A minibinder against ribosomal protein bL21 from Ferrimicrobium

The surface covered by this binder was a patch of strands, bordered by loops and a little helix, that mixed nonpolar side chains with polar and charged ones. It belonged to the large ribosomal subunit protein bL21 from Ferrimicrobium.

The target sequence, possibly one domain of the protein, was: MYAVVDVGSKQAKVFEGRTVLVERIHALAGDEVSLRPVLFVDDDRVLARSDELARVTVRGEIVDEVKGTKVIGFRYKSKANERKHFGHRQKYTRVKITSIVAE

The starting minibinder, 85 residues long, was: EKVIIITIKGEVTKEMIKDGIKEAIKILKKEKEETTVLVLFLDKEGYPKVVLRLKYDKEKGVFKLRIIILEGNSRKEENYEIPAN

Each design was compared with the parent, meaning the best design up to that point. All structures and effects came from computation, and none was confirmed by experiment.

The first design changed the binder's Pro48 to Asn, and the predicted effect was positive. The starting binder had no reliable placement on the target, but now Asn48, in a loop, hydrogen bonded to the backbone of the target's Val38 and Ala48. An amide side chain can both donate and accept hydrogen bonds, which a proline ring cannot, and this probably anchored the loop. This design became the parent.

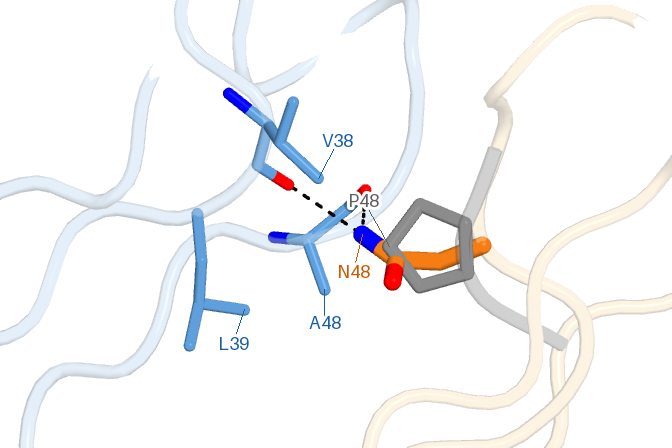
Pro48 to Asn, with the old side chain in gray, the new one in orange, and the target's Val38, Leu39 and Ala48 in blue. Dashes in these pictures mark polar contacts in a single prediction; the text goes by what most predictions agree on, which may be fewer bonds.

Next came Leu70 to Arg, and computed binding went down sharply. In the binder's fourth strand, the leucine had rested against the target's Ala48 and Arg49. With arginine, the model could no longer place the binder with confidence, perhaps because a long, positive side chain sat poorly beside a target arginine.

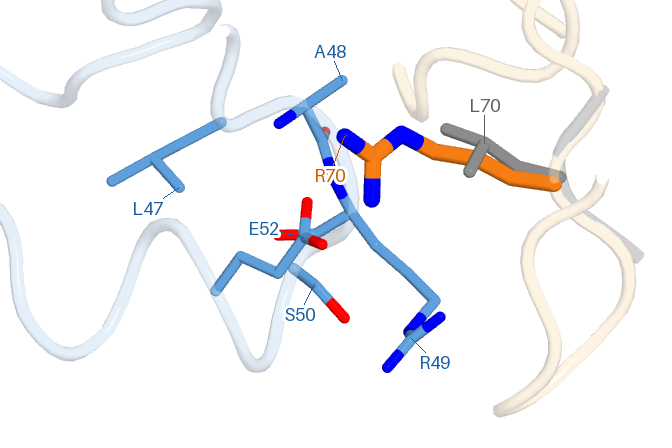
Leu70 to Arg, laid onto the parent's pose, near the target's Ala48, Arg49 and Glu52.

Changing Leu42 to Tyr was predicted to be very harmful. This leucine, in the binder's second strand, had only grazed the target's Gln11 and Val38, yet replacing it left the docking uncertain. A light contact apparently did not mean there was room for an aromatic ring.

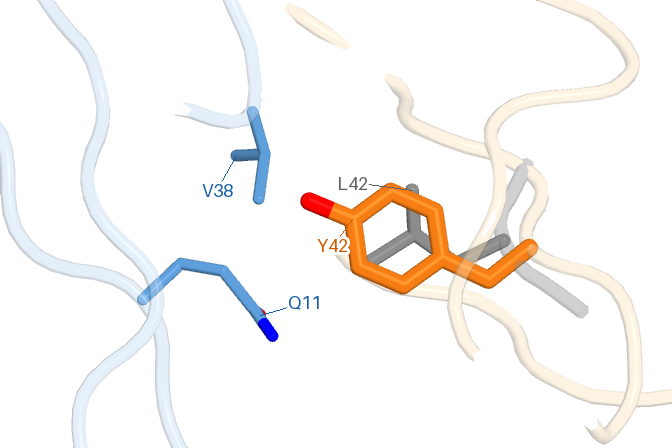
Leu42 to Tyr, beside the target's Gln11 and Val38.

With Asn48 to Val, the binder was far less likely to bind, by the model. Valine's side chain could not replace the hydrogen bonds to the backbone of the target's Val38 and Ala48, and no dependable pose remained. That supported the idea of a polar anchor in this loop.

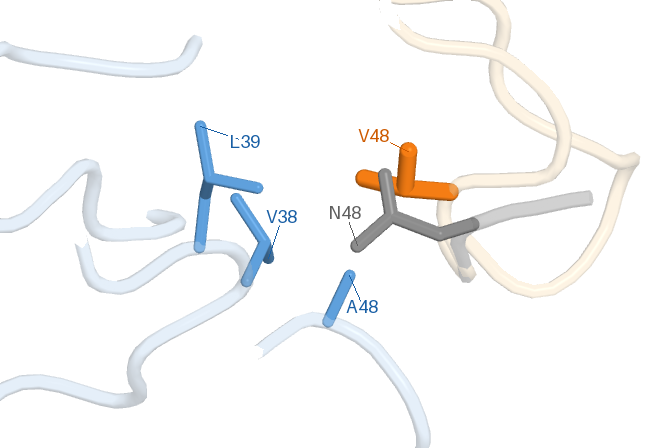
Asn48 to Val, with the target's Val38, Leu39 and Ala48.

The following design paired Val3 to Ile with Arg75 to Ser, and computed binding went up. In the binder's first strand, Ile3 kept the valine's contacts with the target's Tyr2 and Lys13 and added a backbone hydrogen bond to Lys13. Nearby, the binder's Thr7 settled against the target's Gln11.

In the fifth strand, Arg75 had hydrogen bonded to the backbone of the target's Val46 and formed a salt bridge with its Glu52, whereas the small serine simply lay against the target's Arg49. Neither mutation could be credited alone, and both were carried into the new parent.

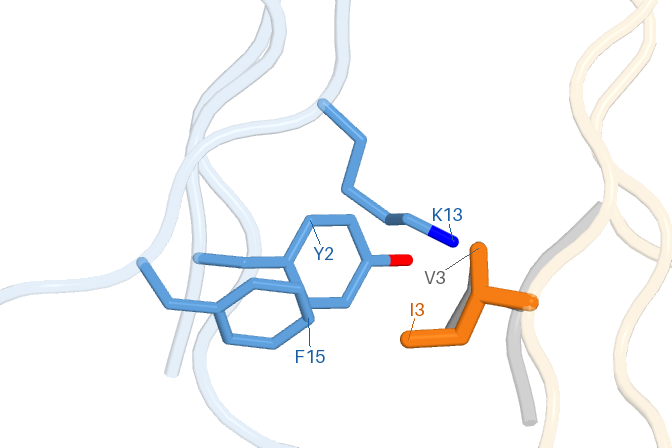
Val3 to Ile, with the target's Tyr2, Lys13 and Phe15.

For Asn48 to Leu, the predicted effect was strongly negative. Leucine is close to asparagine in size and shape but has no amide with which to hold the backbone of the target's Val38 and Ala48. The binder lost its defined position, which suggested that filling the space was not enough.

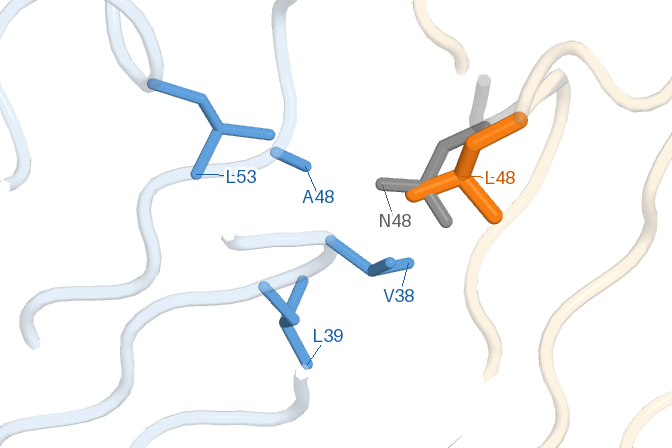
Asn48 to Leu, laid onto the parent's pose, among the target's Val38, Leu39, Ala48 and Leu53.

In the same binder loop, Gly46 to Phe sent computed binding far down. The backbone hydrogen bond to the target's Arg36 survived, and the binder's neighboring Glu45 even added its own to that residue. The contacts did not explain the decline, although the new ring found no partner on the target.

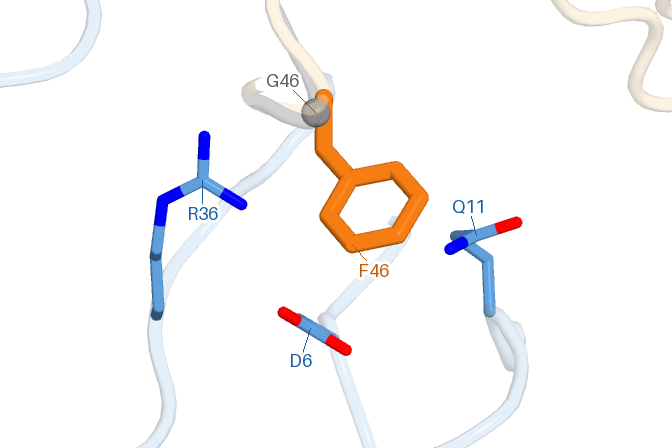
Gly46 to Phe, near the target's Asp6, Gln11 and Arg36.

The mutation of Ile3 to Met was predicted to be very harmful. Methionine still touched the target's Tyr2 and Lys13, but the backbone hydrogen bond to Lys13 disappeared. The binder's Ile5 shifted from the target's Lys13 to Gln11 and Ala12, its Leu38 left the target's Tyr2, and its Arg53 released the backbone of the target's Asp43. Isoleucine and valine branch next to the backbone and favor strands, so flexible methionine may have held this strand less well.

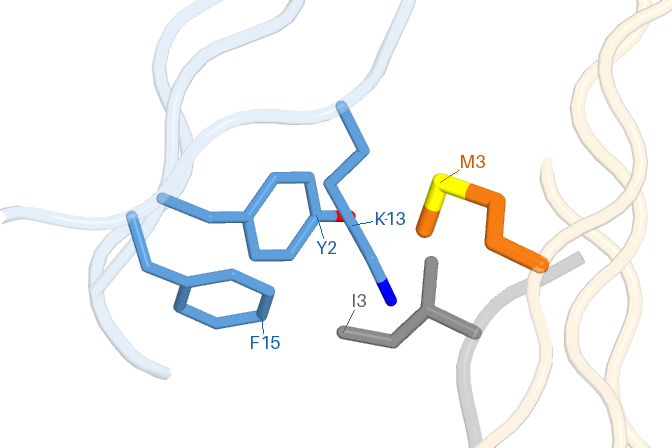
Ile3 to Met, beside the target's Tyr2, Lys13 and Phe15.

Further along that strand, Thr7 to Gln made the binder much less likely to bind, by the model. Threonine had both leaned on the target's Gln11 and hydrogen bonded to it, while glutamine left the complex poorly defined. Both side chains are polar, so the threonine's short reach and preference for strands were probably what mattered.

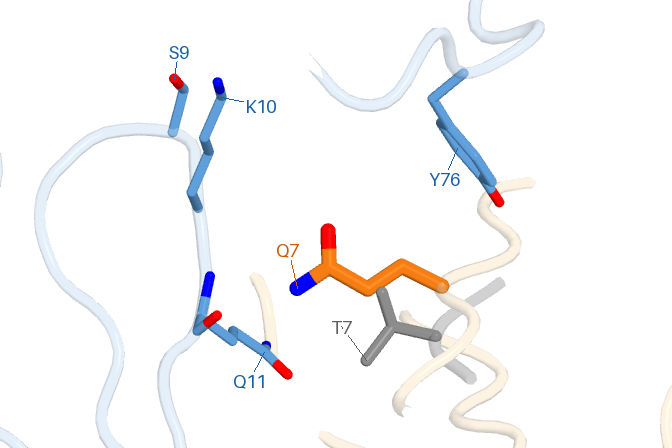
Thr7 to Gln, with the target's Ser9, Lys10, Gln11 and Tyr76.

Lys9 to Glu and Leu70 to Ser came together, and their predicted effect was strongly negative. The binder's Lys9, in the first strand, had just brushed the target's Ser9 and Gln11, and Leu70 had lain against the target's Ala48 and Arg49. The model now found no convincing placement. The charge reversal, the loss of nonpolar surface, or both could have been responsible.

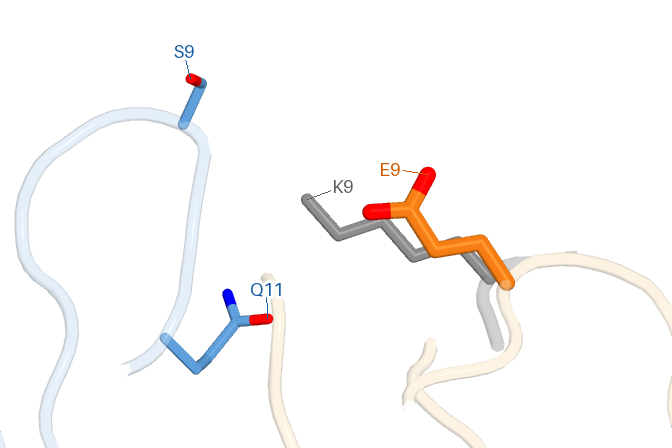
Lys9 to Glu, laid onto the parent's pose, near the target's Ser9 and Gln11.

When Ser75 was changed to Lys, computed binding went down. Lysine traded the serine's contact with the target's Arg49 for the interactions that arginine had once made, a hydrogen bond to the backbone of the target's Val46 and a salt bridge with its Glu52. These looked attractive, but an exposed salt bridge may not repay the cost of immobilizing a long side chain and drawing it away from water.

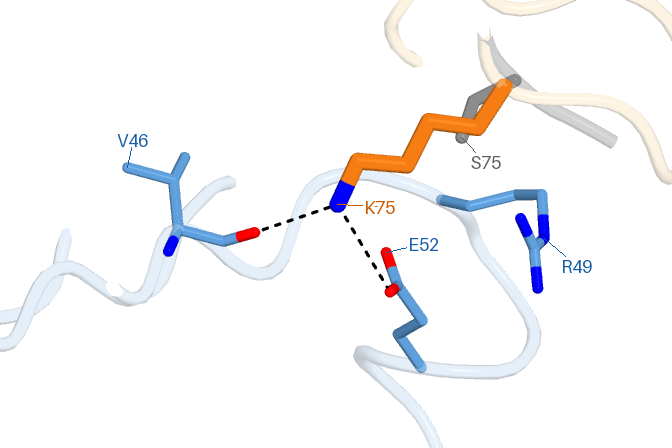
Ser75 to Lys, among the target's Val46, Arg49 and Glu52.

Leu42 to Phe was predicted to do considerable harm. The leucine in this parent lay against the target's Gln11, and the ring reached its Val38 as well. However, the binder's adjacent loop came loose: Gly46 lost its hydrogen bond to the target's Arg36, Tyr47 left the target's Ser50, and Asn48 let go of the target's Val38. Taken with the tyrosine result, this suggested that a ring here crowded the anchoring loop.

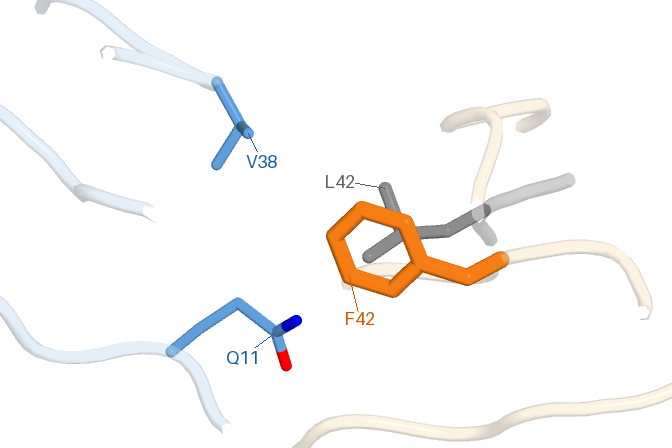
Leu42 to Phe, against the target's Gln11 and Val38.

With Leu70 to Val, the binder was more likely to bind, by the model. Valine gave up the contact with the target's Ala48 and kept the one with Arg49, while the binder's loop residue Asn73 came to rest on the target's Asp51. A shorter side chain that was still nonpolar may have let this edge of the binder sit closer. This design took over as the parent.

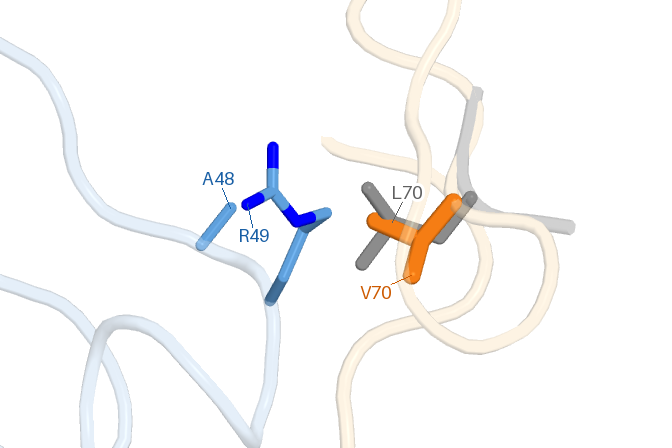
Leu70 to Val, beside the target's Ala48 and Arg49.

Another design combined Asn48 to Leu with Arg53 to Glu, and computed binding fell steeply. In the parent, Asn48 had held the backbone of the target's Val38 and Ala48, and Arg53, in the third strand, had hydrogen bonded to the backbone of the target's Asp43. No trustworthy pose remained. Glutamate might have been repelled by the target's aspartates, but the leucine had already been very damaging alone, so the glutamate's share was unknown.

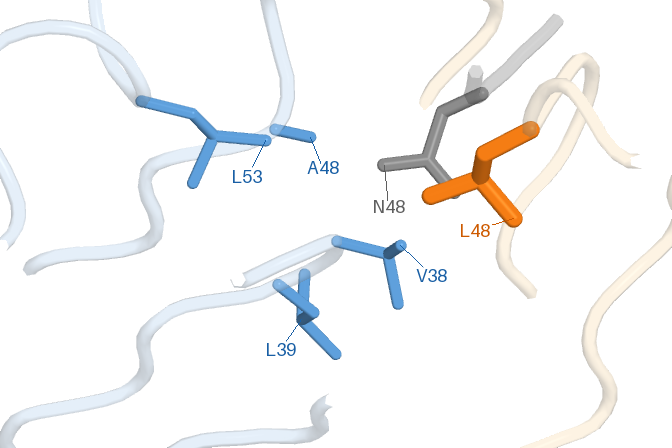
Asn48 to Leu, with the target's Val38, Leu39, Ala48 and Leu53.

In the binder's second strand, Leu38 to Trp was predicted to be helpful. Leucine had touched the target's Tyr2 and Leu39. Tryptophan spread across the target's Leu39, Val41 and Val46 and hydrogen bonded to Tyr2, so its broad ring and polar NH seemed well matched to a greasy patch edged by a tyrosine.

The binder's Arg53 also exchanged its hydrogen bond to the target's Asp43 for a salt bridge with Asp44, while the binder's Ile3 and Ile5 lost touch with the target's Phe15 and Lys13, respectively. The tryptophan was carried forward.

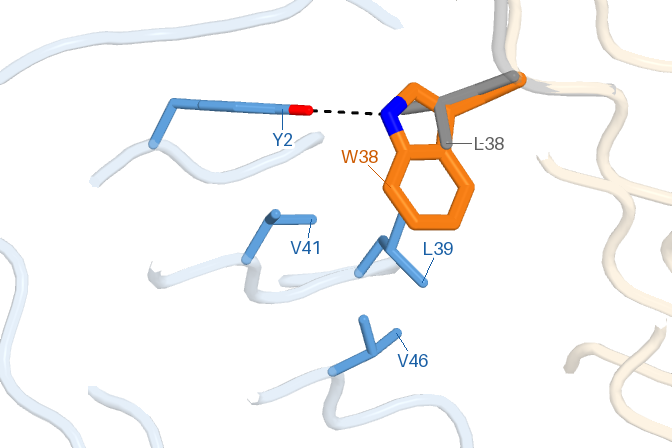
Leu38 to Trp, with the target's Tyr2, Leu39, Val41 and Val46.

For Leu40 to Ala, in the same strand, the predicted effect was negative. Leucine had pressed against the target's Val4, whereas alanine made no lasting contact. The binder's Ile5 regained the target's Lys13, but that apparently did not make up for the missing nonpolar bulk.

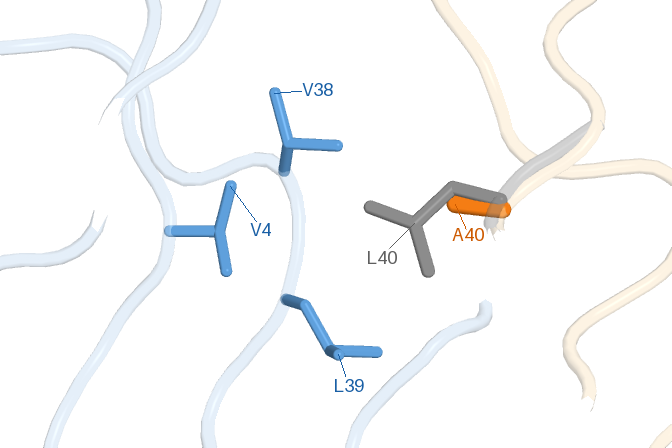
Leu40 to Ala, near the target's Val4, Val38 and Leu39.

Gly46 to Gln was predicted to be harmless, with essentially no change in computed binding. Glutamine kept the backbone hydrogen bond to the target's Arg36, touched its Asp6 and Ser9, and hydrogen bonded to Asp6 and the backbone of Gly8. These additions may only have replaced bonds to water. The position evidently tolerated a flexible polar side chain better than a ring, and the parent kept its glycine.

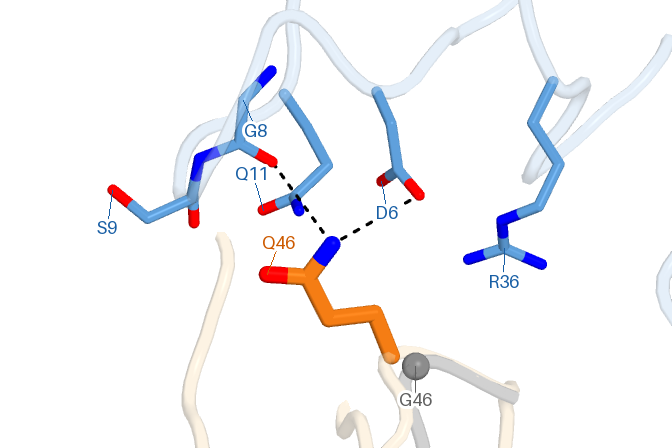
Gly46 to Gln, with the target's Asp6, Gly8, Ser9 and Arg36.

Changing Val70 to Phe left the binder far less likely to bind, by the model. The ring added the target's Ala48 to the existing contact with Arg49. Meanwhile, the binder's Arg53 lost its salt bridge to the target's Asp44, and the binder's Arg66 lost both the backbone of Asp44 and its contact with the target's Val46. The extra bulk may have levered this side of the sheet away.

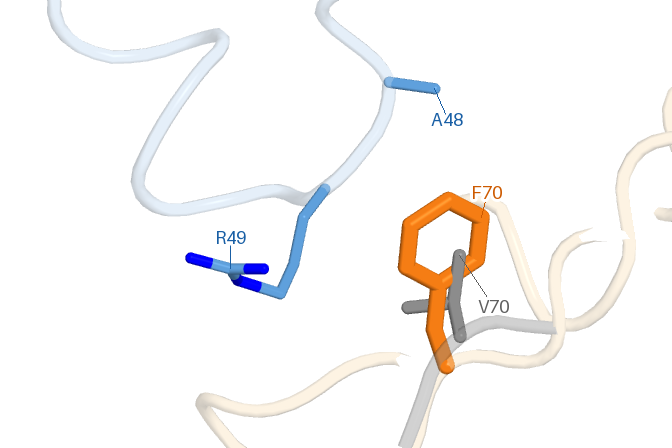
Val70 to Phe, against the target's Ala48 and Arg49.

The best design overall carried Val3 to Ile, Leu38 to Trp, Pro48 to Asn, Leu70 to Val and Arg75 to Ser. Its interface was confidently modelled, and its predicted binding was far better than that of the start.

Its sequence was: EKIIIITIKGEVTKEMIKDGIKEAIKILKKEKEETTVWVLFLDKEGYNKVVLRLKYDKEKGVFKLRIIIVEGNSSKEENYEIPAN

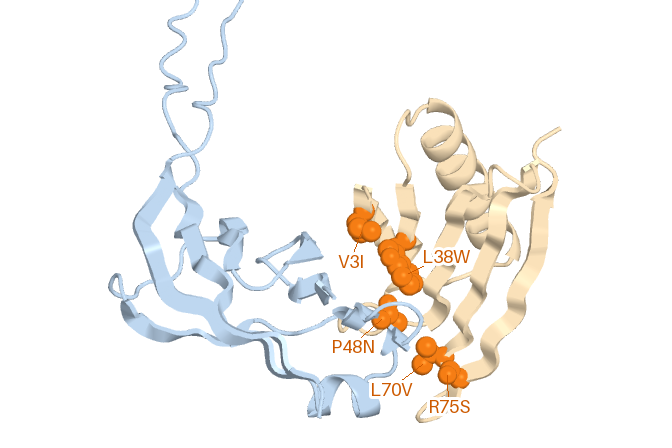
The whole final complex, with the target in pale blue, the binder in pale orange, and the side chains that differ from the start as orange spheres.

What the predictions favored against this target was, first, a polar anchor: asparagine at binder position 48, bonded to the backbone of the target's Val38 and Ala48. They also favored nonpolar cover, with tryptophan at 38 over the target's Leu39, Val41 and Val46, and leucine at 40 against its Val4. Along the binder's first strand, they preferred branched residues, with isoleucine at 3 by the target's Tyr2 and Lys13 and threonine at 7 by its Gln11.

Beside the target's Arg49, small side chains did best, namely valine at binder position 70 and serine at 75. The binder's Arg53 and Arg66 held the target's Asp44, although neither was tested alone.

The predictions argued against nonpolar replacements at binder position 48, aromatic rings at 42, 46 or 70, long positive side chains at 70 or 75, methionine at 3, glutamine at 7 and alanine at 40. Extra contacts at one position tended not to help computed binding when others were lost elsewhere, unless the side chain suited its patch as closely as the tryptophan did.